# Fitting a minibinder to a Thermodesulfobium cytidine deaminase

This site on the cytidine deaminase of Thermodesulfobium mixes nonpolar side chains with lysines and acidic residues. The chemical problem for a binder is to cover the greasy surface while leaving each nearby charge either a partner or access to water.

Target sequence: MNLLLNLDFKNKIDKDLIEVLINEAEEASTFSYSPYSKFSVGSSLLLENRNIVRGCNIENSSYGSTICAERVAIFKAISSGERNFLCLAIYNKDILPYPCGCCLQVMSEFVCKHFPIILISDKEKKVVCFSELLKQPFSLNK

The starting design was a 64-residue minibinder: DLFEFNYSSDEEYAEQLVELGRRILEEGGSEAEVEQLREAFDRGAESDAVYLAYIKVIVRAMNQ

Co-folded model of the target and the binder:
């Protein structure tokens, strides 16, 4: 039996830090560039060092060039040399913003099956983990 | 009285997992989630699964 909790709880992840993470995602959504859908999404990525990286969706008139909020946050972190993520929050005022397949595929390179994703709207907050969202055979488990 | 995973012995670890199980039910979680924590303890905790459960408890408390 592994009797040591191997999660880095010495860097204490408490309610206050999670509230900051959620607020950062909400604030990030105000920078959304979404003139076509009017669907503003913000994201906040909690790094192992407890720093937070924001993202927002950036639409393009060519839909395939649109970049989701999650990918913006992840790409900023990766391009700054960060590799270890603790939690991702995603916000939209109206609905719980489930990640799309492209965002899940990008996440699959960097996060584990139990990686927590906080989905946030003005009405409710819900936690899912990565493996609950990515059910297809091209998977991380190899 | 925030729930925190800081411990240095088997007894402290077990106590924290029991308390997390209690908080899961208190905050609207399921008995299946509590059983998953019990299984993690019996196998030597899967830290990622315990962490996920901890984040769920925190966020559920925010929903009231």

All structures and effects on binding described here were computed, not measured. Each mutant was made from the best design so far and compared with it, and every mutation was in the binder.

## E27->N

Predicted binding was unchanged by E27->N. Neither the glutamate nor the neutral asparagine made steady contact with the target from this position in helix 1, although the binder's pose shifted. The mutation was not kept.

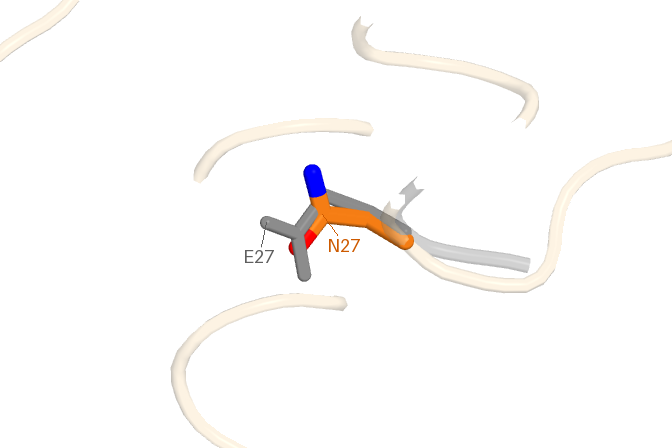
E27->N, with no target residue near enough to draw; close-ups show the old side chain in gray, the new in orange and target residues in blue. Dashes in these pictures mark polar contacts in a single prediction; the description keeps to bonds found in a majority of the models.

## Y51->F

Y51->F left predicted binding about the same. In helix 3, Y51 packed against target F9, I13, L86 and P116, and hydrogen-bonded to the backbone of L86. Phenylalanine, lacking the hydroxyl, lost that bond but retained the packing in a shifted pose. The ring apparently sufficed in this background, and the design kept its tyrosine.

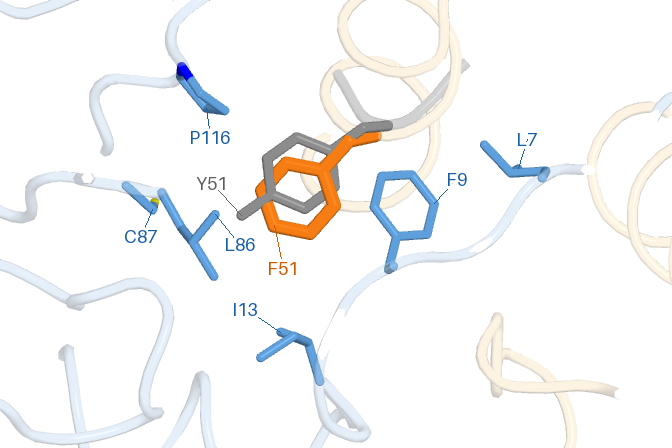
Y51->F among target L7, F9, I13, L86, C87 and P116.

## D42->I

D42->I was predicted to weaken binding. Neither residue at this helix 2 position touched the target steadily, but the pose moved and binder F5 lost its contact with target F9. Any effect of replacing the charge with a branched, nonpolar side chain was probably indirect. D42 stayed.

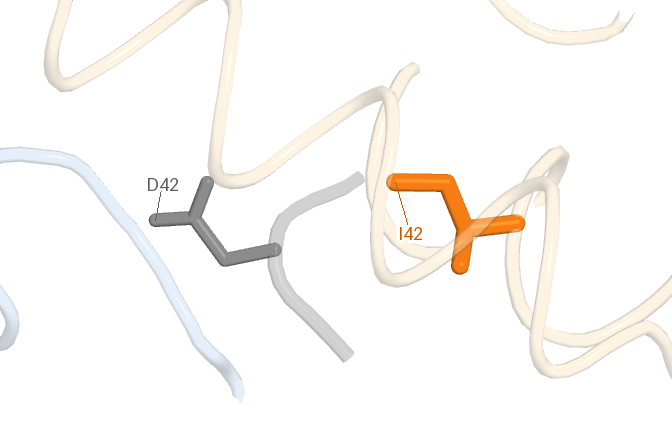
D42->I, with the old binder laid onto the new pose and no target residue within drawing range.

## V59->A

With V59->A, predicted binding was much weaker. From helix 3, valine had rested against target I118, K125 and V127, whereas the mutant could not be placed reliably on the target. Alanine's lone methyl group probably covered too little of this largely nonpolar patch, and the mutation was dropped.

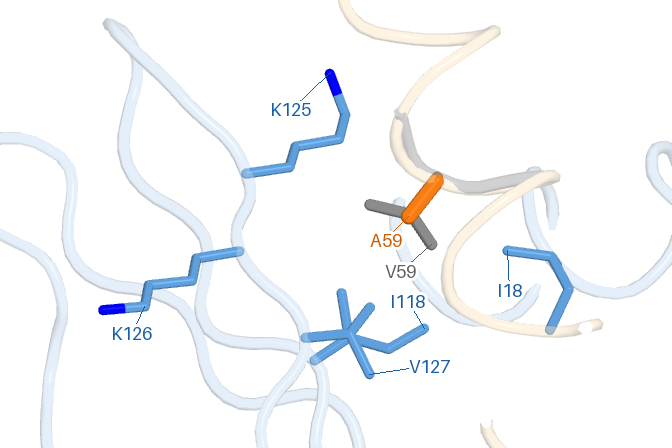
V59->A near target I18, I118, K125, K126 and V127.

## R43->K

Predicted binding held steady after R43->K. The exchange preserved a positive charge in helix 2, and neither side chain had a lasting partner on the target. The starting design remained the best design so far.

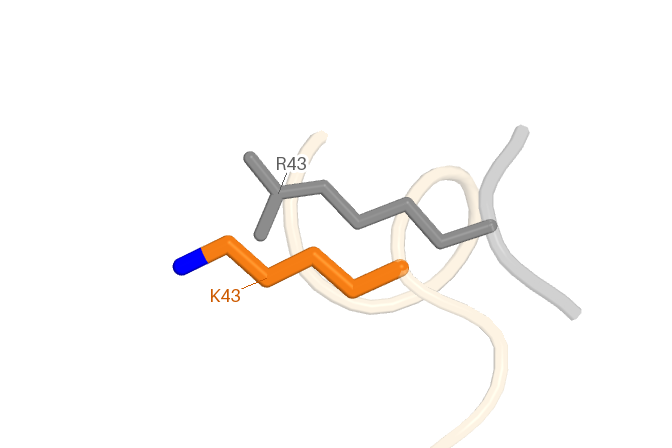
R43->K, too far from the target for any of its residues to be drawn.

## F41->Y

F41->Y made no appreciable difference to predicted binding. Neither ring engaged the target consistently from helix 2. The pose shifted, separating binder D48 from target C112 and binder A49 from target H114, which suggests that these contacts were dispensable here. F41 was retained.

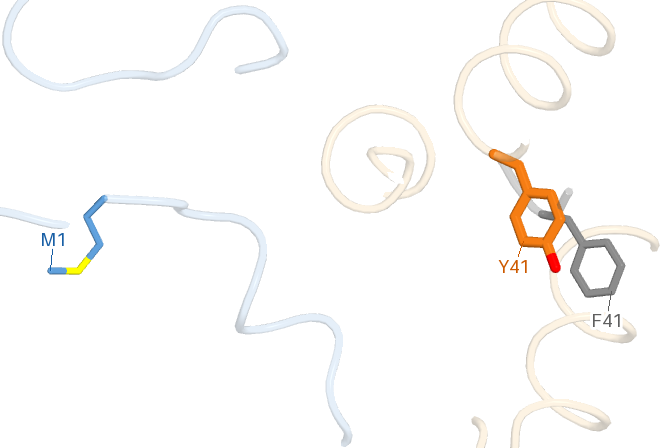
F41->Y beside target M1.

## I58->R

Predicted binding was reduced by I58->R. The helix 3 isoleucine had lain against target D14, K15 and I18, while arginine touched only I18. As the pose changed, binder Y54 lost its hydrogen bond to the backbone of target I13, and binder M62 left target K15.

A new salt bridge between binder K56 and target E132 evidently did not compensate. A long, positive side chain may fit poorly beside the target's K15, and the mutation was discarded.

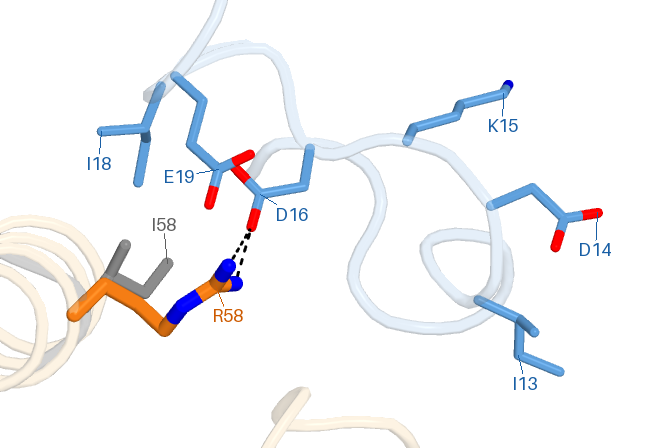
I58->R alongside target I13, D14, K15, D16, I18 and E19.

## M62->F

M62->F had essentially no effect on predicted binding. Near the end of helix 3, methionine contacted target K15, I18 and E19. Phenylalanine kept these neighbors and reached I22 and K125 too, while binder F5 picked up target L7. There seemed to be room for a ring, but the wider contact brought no clear gain, so M62 stayed.

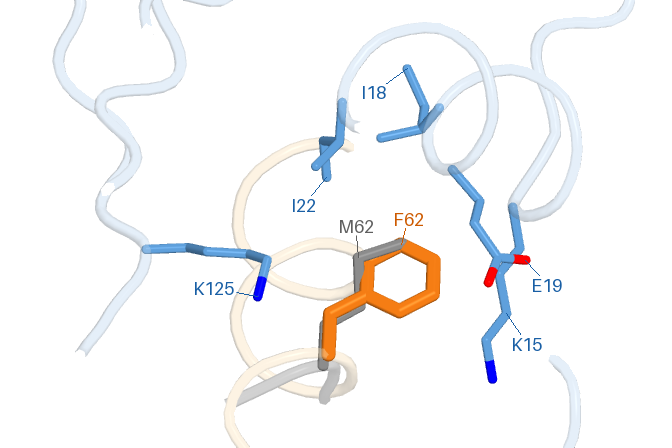
M62->F with target K15, I18, E19, I22 and K125.

## A49->Q

For A49->Q, predicted binding was unchanged. Both alanine and the longer, polar glutamine leaned on target H114 from helix 3. In the shifted pose, binder R23 met target K12 and binder E27 met target D14, while binder F5 parted from target F9. These changes may have offset one another, and the mutation was not adopted.

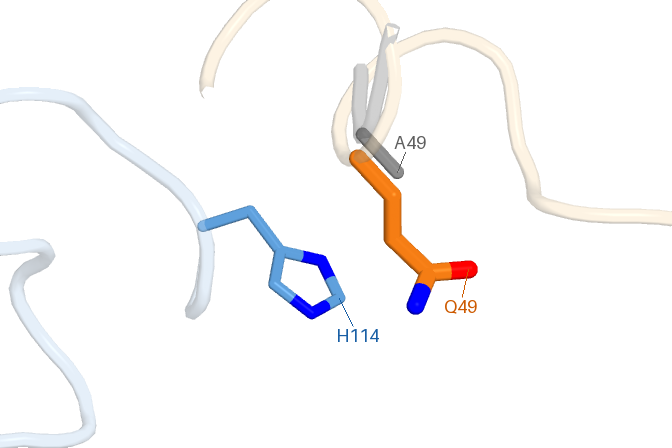
A49->Q next to target H114.

## F5->R

Predicted binding stayed level with F5->R. The phenylalanine, in a binder loop, had packed against target F9, whereas arginine only grazed target D8. Elsewhere, binder Q16 gained a hydrogen bond to the backbone of target N6. The pairing of aromatic rings thus appeared replaceable, though F5 remained in the design.

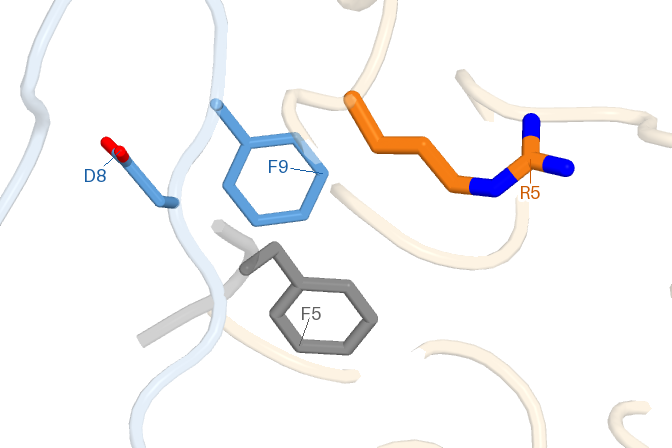
F5->R near target D8 and F9, with the old binder laid onto the new pose.

## I55->N

I55->N was predicted to weaken binding severely. Isoleucine had projected from helix 3 into a nonpolar cluster of target I18, P116, I118 and V127, and the mutant gave no dependable binding pose. Burying an amide there would probably strip away its water without supplying hydrogen-bond partners. I55 was kept.

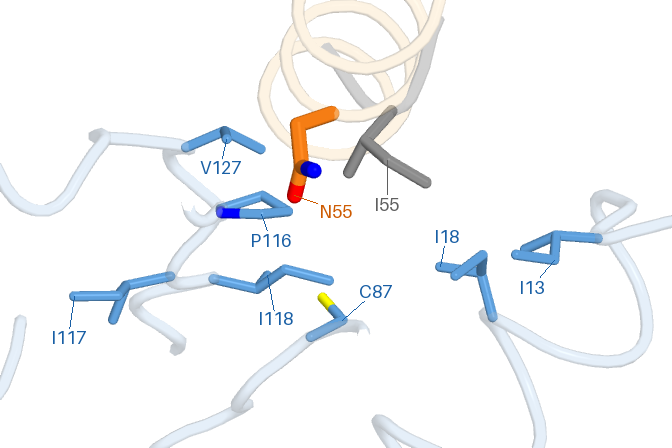
I55->N, laid onto the earlier design's pose, amid target I13, I18, C87, P116, I117, I118 and V127.

## Y13->H

Predicted binding was improved by Y13->H. Neither aromatic residue at this helix 1 position held a steady contact with the target. Elsewhere, binder E4 formed a salt bridge with target K10, and binder F5 gained contact with target L7. The smaller ring may have helped the binder's N-terminal segment settle against this target loop. The mutant became the best design so far.

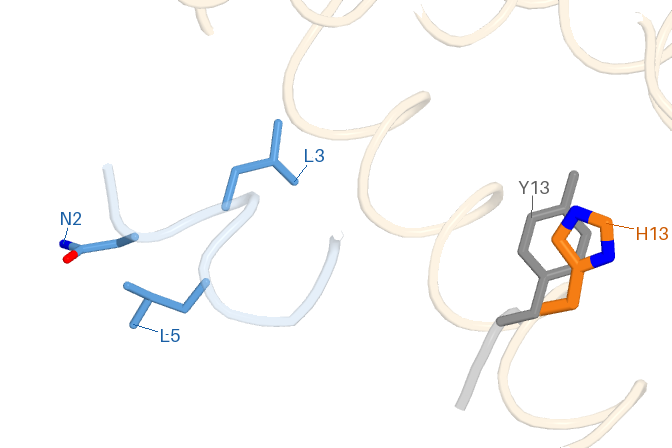
Y13->H near target N2, L3 and L5.

## Y51->F in the H13 background

Y51->F sharply reduced predicted binding in this background. The hydrogen bond to the backbone of target L86 disappeared again. The ring still touched target I13, L86 and P116, but exchanged F9 for L3 and K10. With the change of pose, binder L2 also lost contacts with target E48, N84 and L86.

The hydroxyl may have held the ring in an orientation that mattered more here than in the starting design. A mutation that is neutral in one sequence can be costly in a close relative. Y51 stayed.

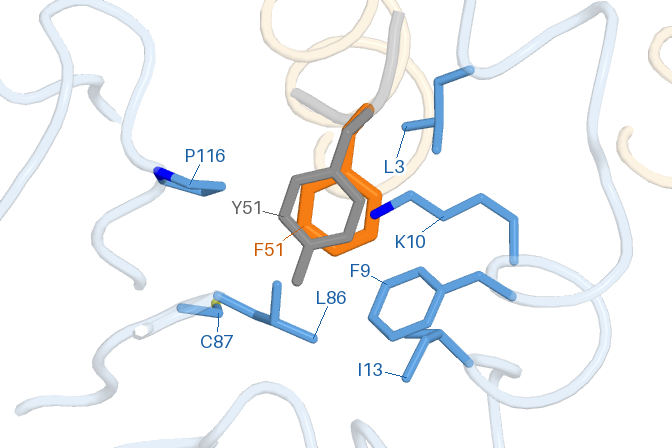
Y51->F surrounded by target L3, F9, K10, I13, L86, C87 and P116.

## E27->N in the H13 background

Predicted binding was weaker when E27->N was combined with H13. Position 27 still had no steady target contact, yet binder E4 lost both its packing and its salt bridge with target K10. That loss could account for the decline, although the contacts do not explain how it arose. The mutation was not carried forward.

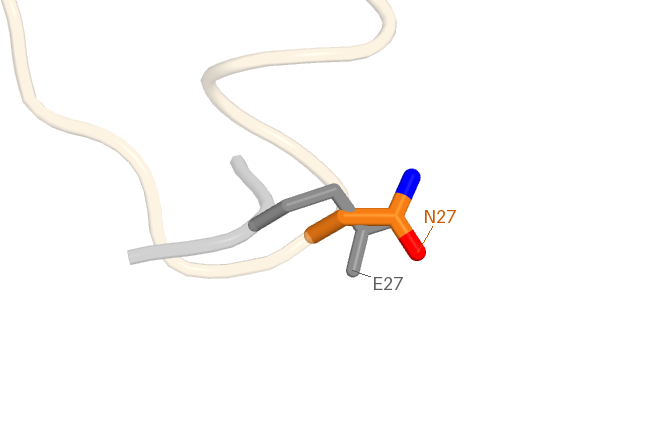
E27->N, with no target residue close enough to show.

## V34->A

V34->A was predicted to strengthen binding. Valine in helix 2 had made no steady target contact, and alanine only brushed target L3 and L4. The pose shifted, and binder E11 gained a salt bridge with target K113 along with a hydrogen bond and packing against H114. Binder L2 gave up target E48, N84 and L86.

The smaller side chain may have made room for the target's N-terminal leucines, allowing a better overall fit. A34 joined H13 in the best design so far.

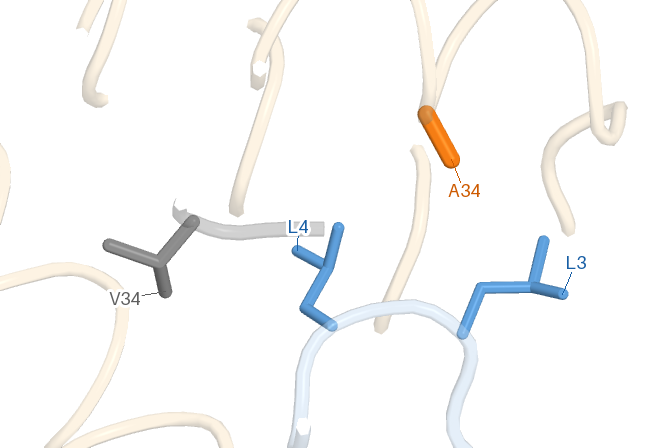
V34->A by target L3 and L4, with the old binder laid onto the new pose.

## V59->E

Predicted binding was far weaker with V59->E. Valine had still been packed against target I118, K125 and V127, and no credible pose emerged for the glutamate mutant. Although the lysine might seem a natural partner, a carboxylate would poorly suit the neighboring hydrocarbon. Like alanine, glutamate probably failed to replace valine's snug nonpolar fit, and V59 was retained.

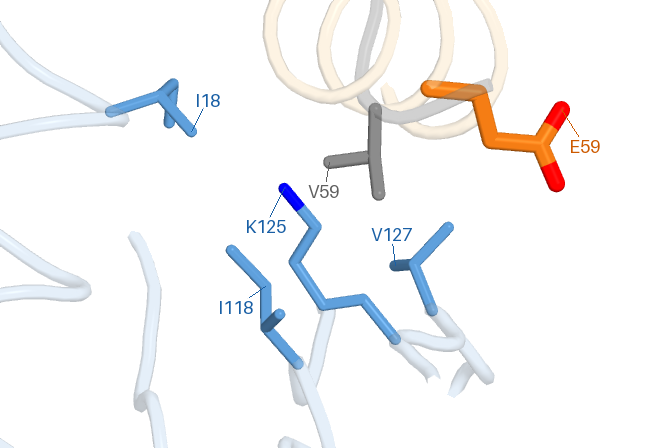
V59->E facing target I18, I118, K125 and V127.

## The final design

The best design overall carried Y13->H and V34->A. Its predicted binding was much stronger than that of the starting design, and its interface was modelled with confidence.

Final sequence: DLFEFNYSSDEEHAEQLVELGRRILEEGGSEAEAEQLREAFDRGAESDAVYLAYIKVIVRAMNQ

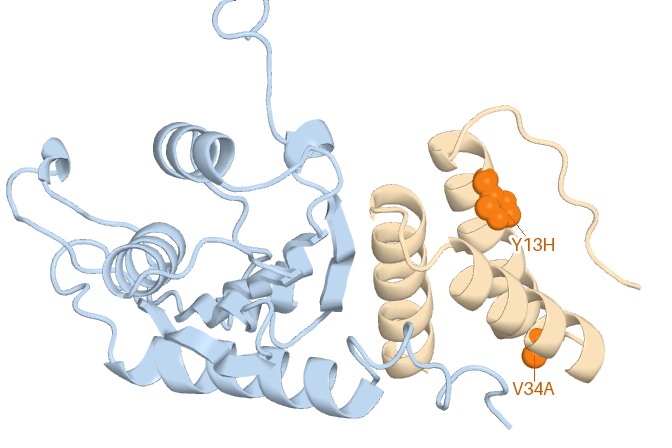
The final complex, with the target in pale blue, the binder in pale orange and side chains that differ from the start as orange spheres.

## What this target wants from a binder

The predictions favor an interface built around helix 3. Branched, nonpolar side chains suited binder positions 55 and 59, which together covered target I18, P116, I118, K125 and V127. Isoleucine was preferred to arginine at 58. Tyrosine was the safer choice at 51, offering both a ring for packing and a hydrogen bond to the backbone of target L86. Binder positions 5, 49 and 62 each tolerated a quite different side chain in the starting design.

Around this core, the predictions favor histidine at 13 and a small residue at 34, both probably acting indirectly. In the final model, binder I24, L25, L37, F41 and Y54 covered the target's nonpolar N-terminal residues, including L3, L4, L7 and F9. Binder E11 and E46 paired with target K113 and K10, respectively, though these contacts were not tested individually.

The calculations argue most strongly against a polar residue at 55, a smaller or acidic one at 59, and removal of the Y51 hydroxyl once H13 is present. They also disfavor isoleucine at 42 and, with H13, asparagine at 27, so even positions without steady target contact should not be assumed free to change.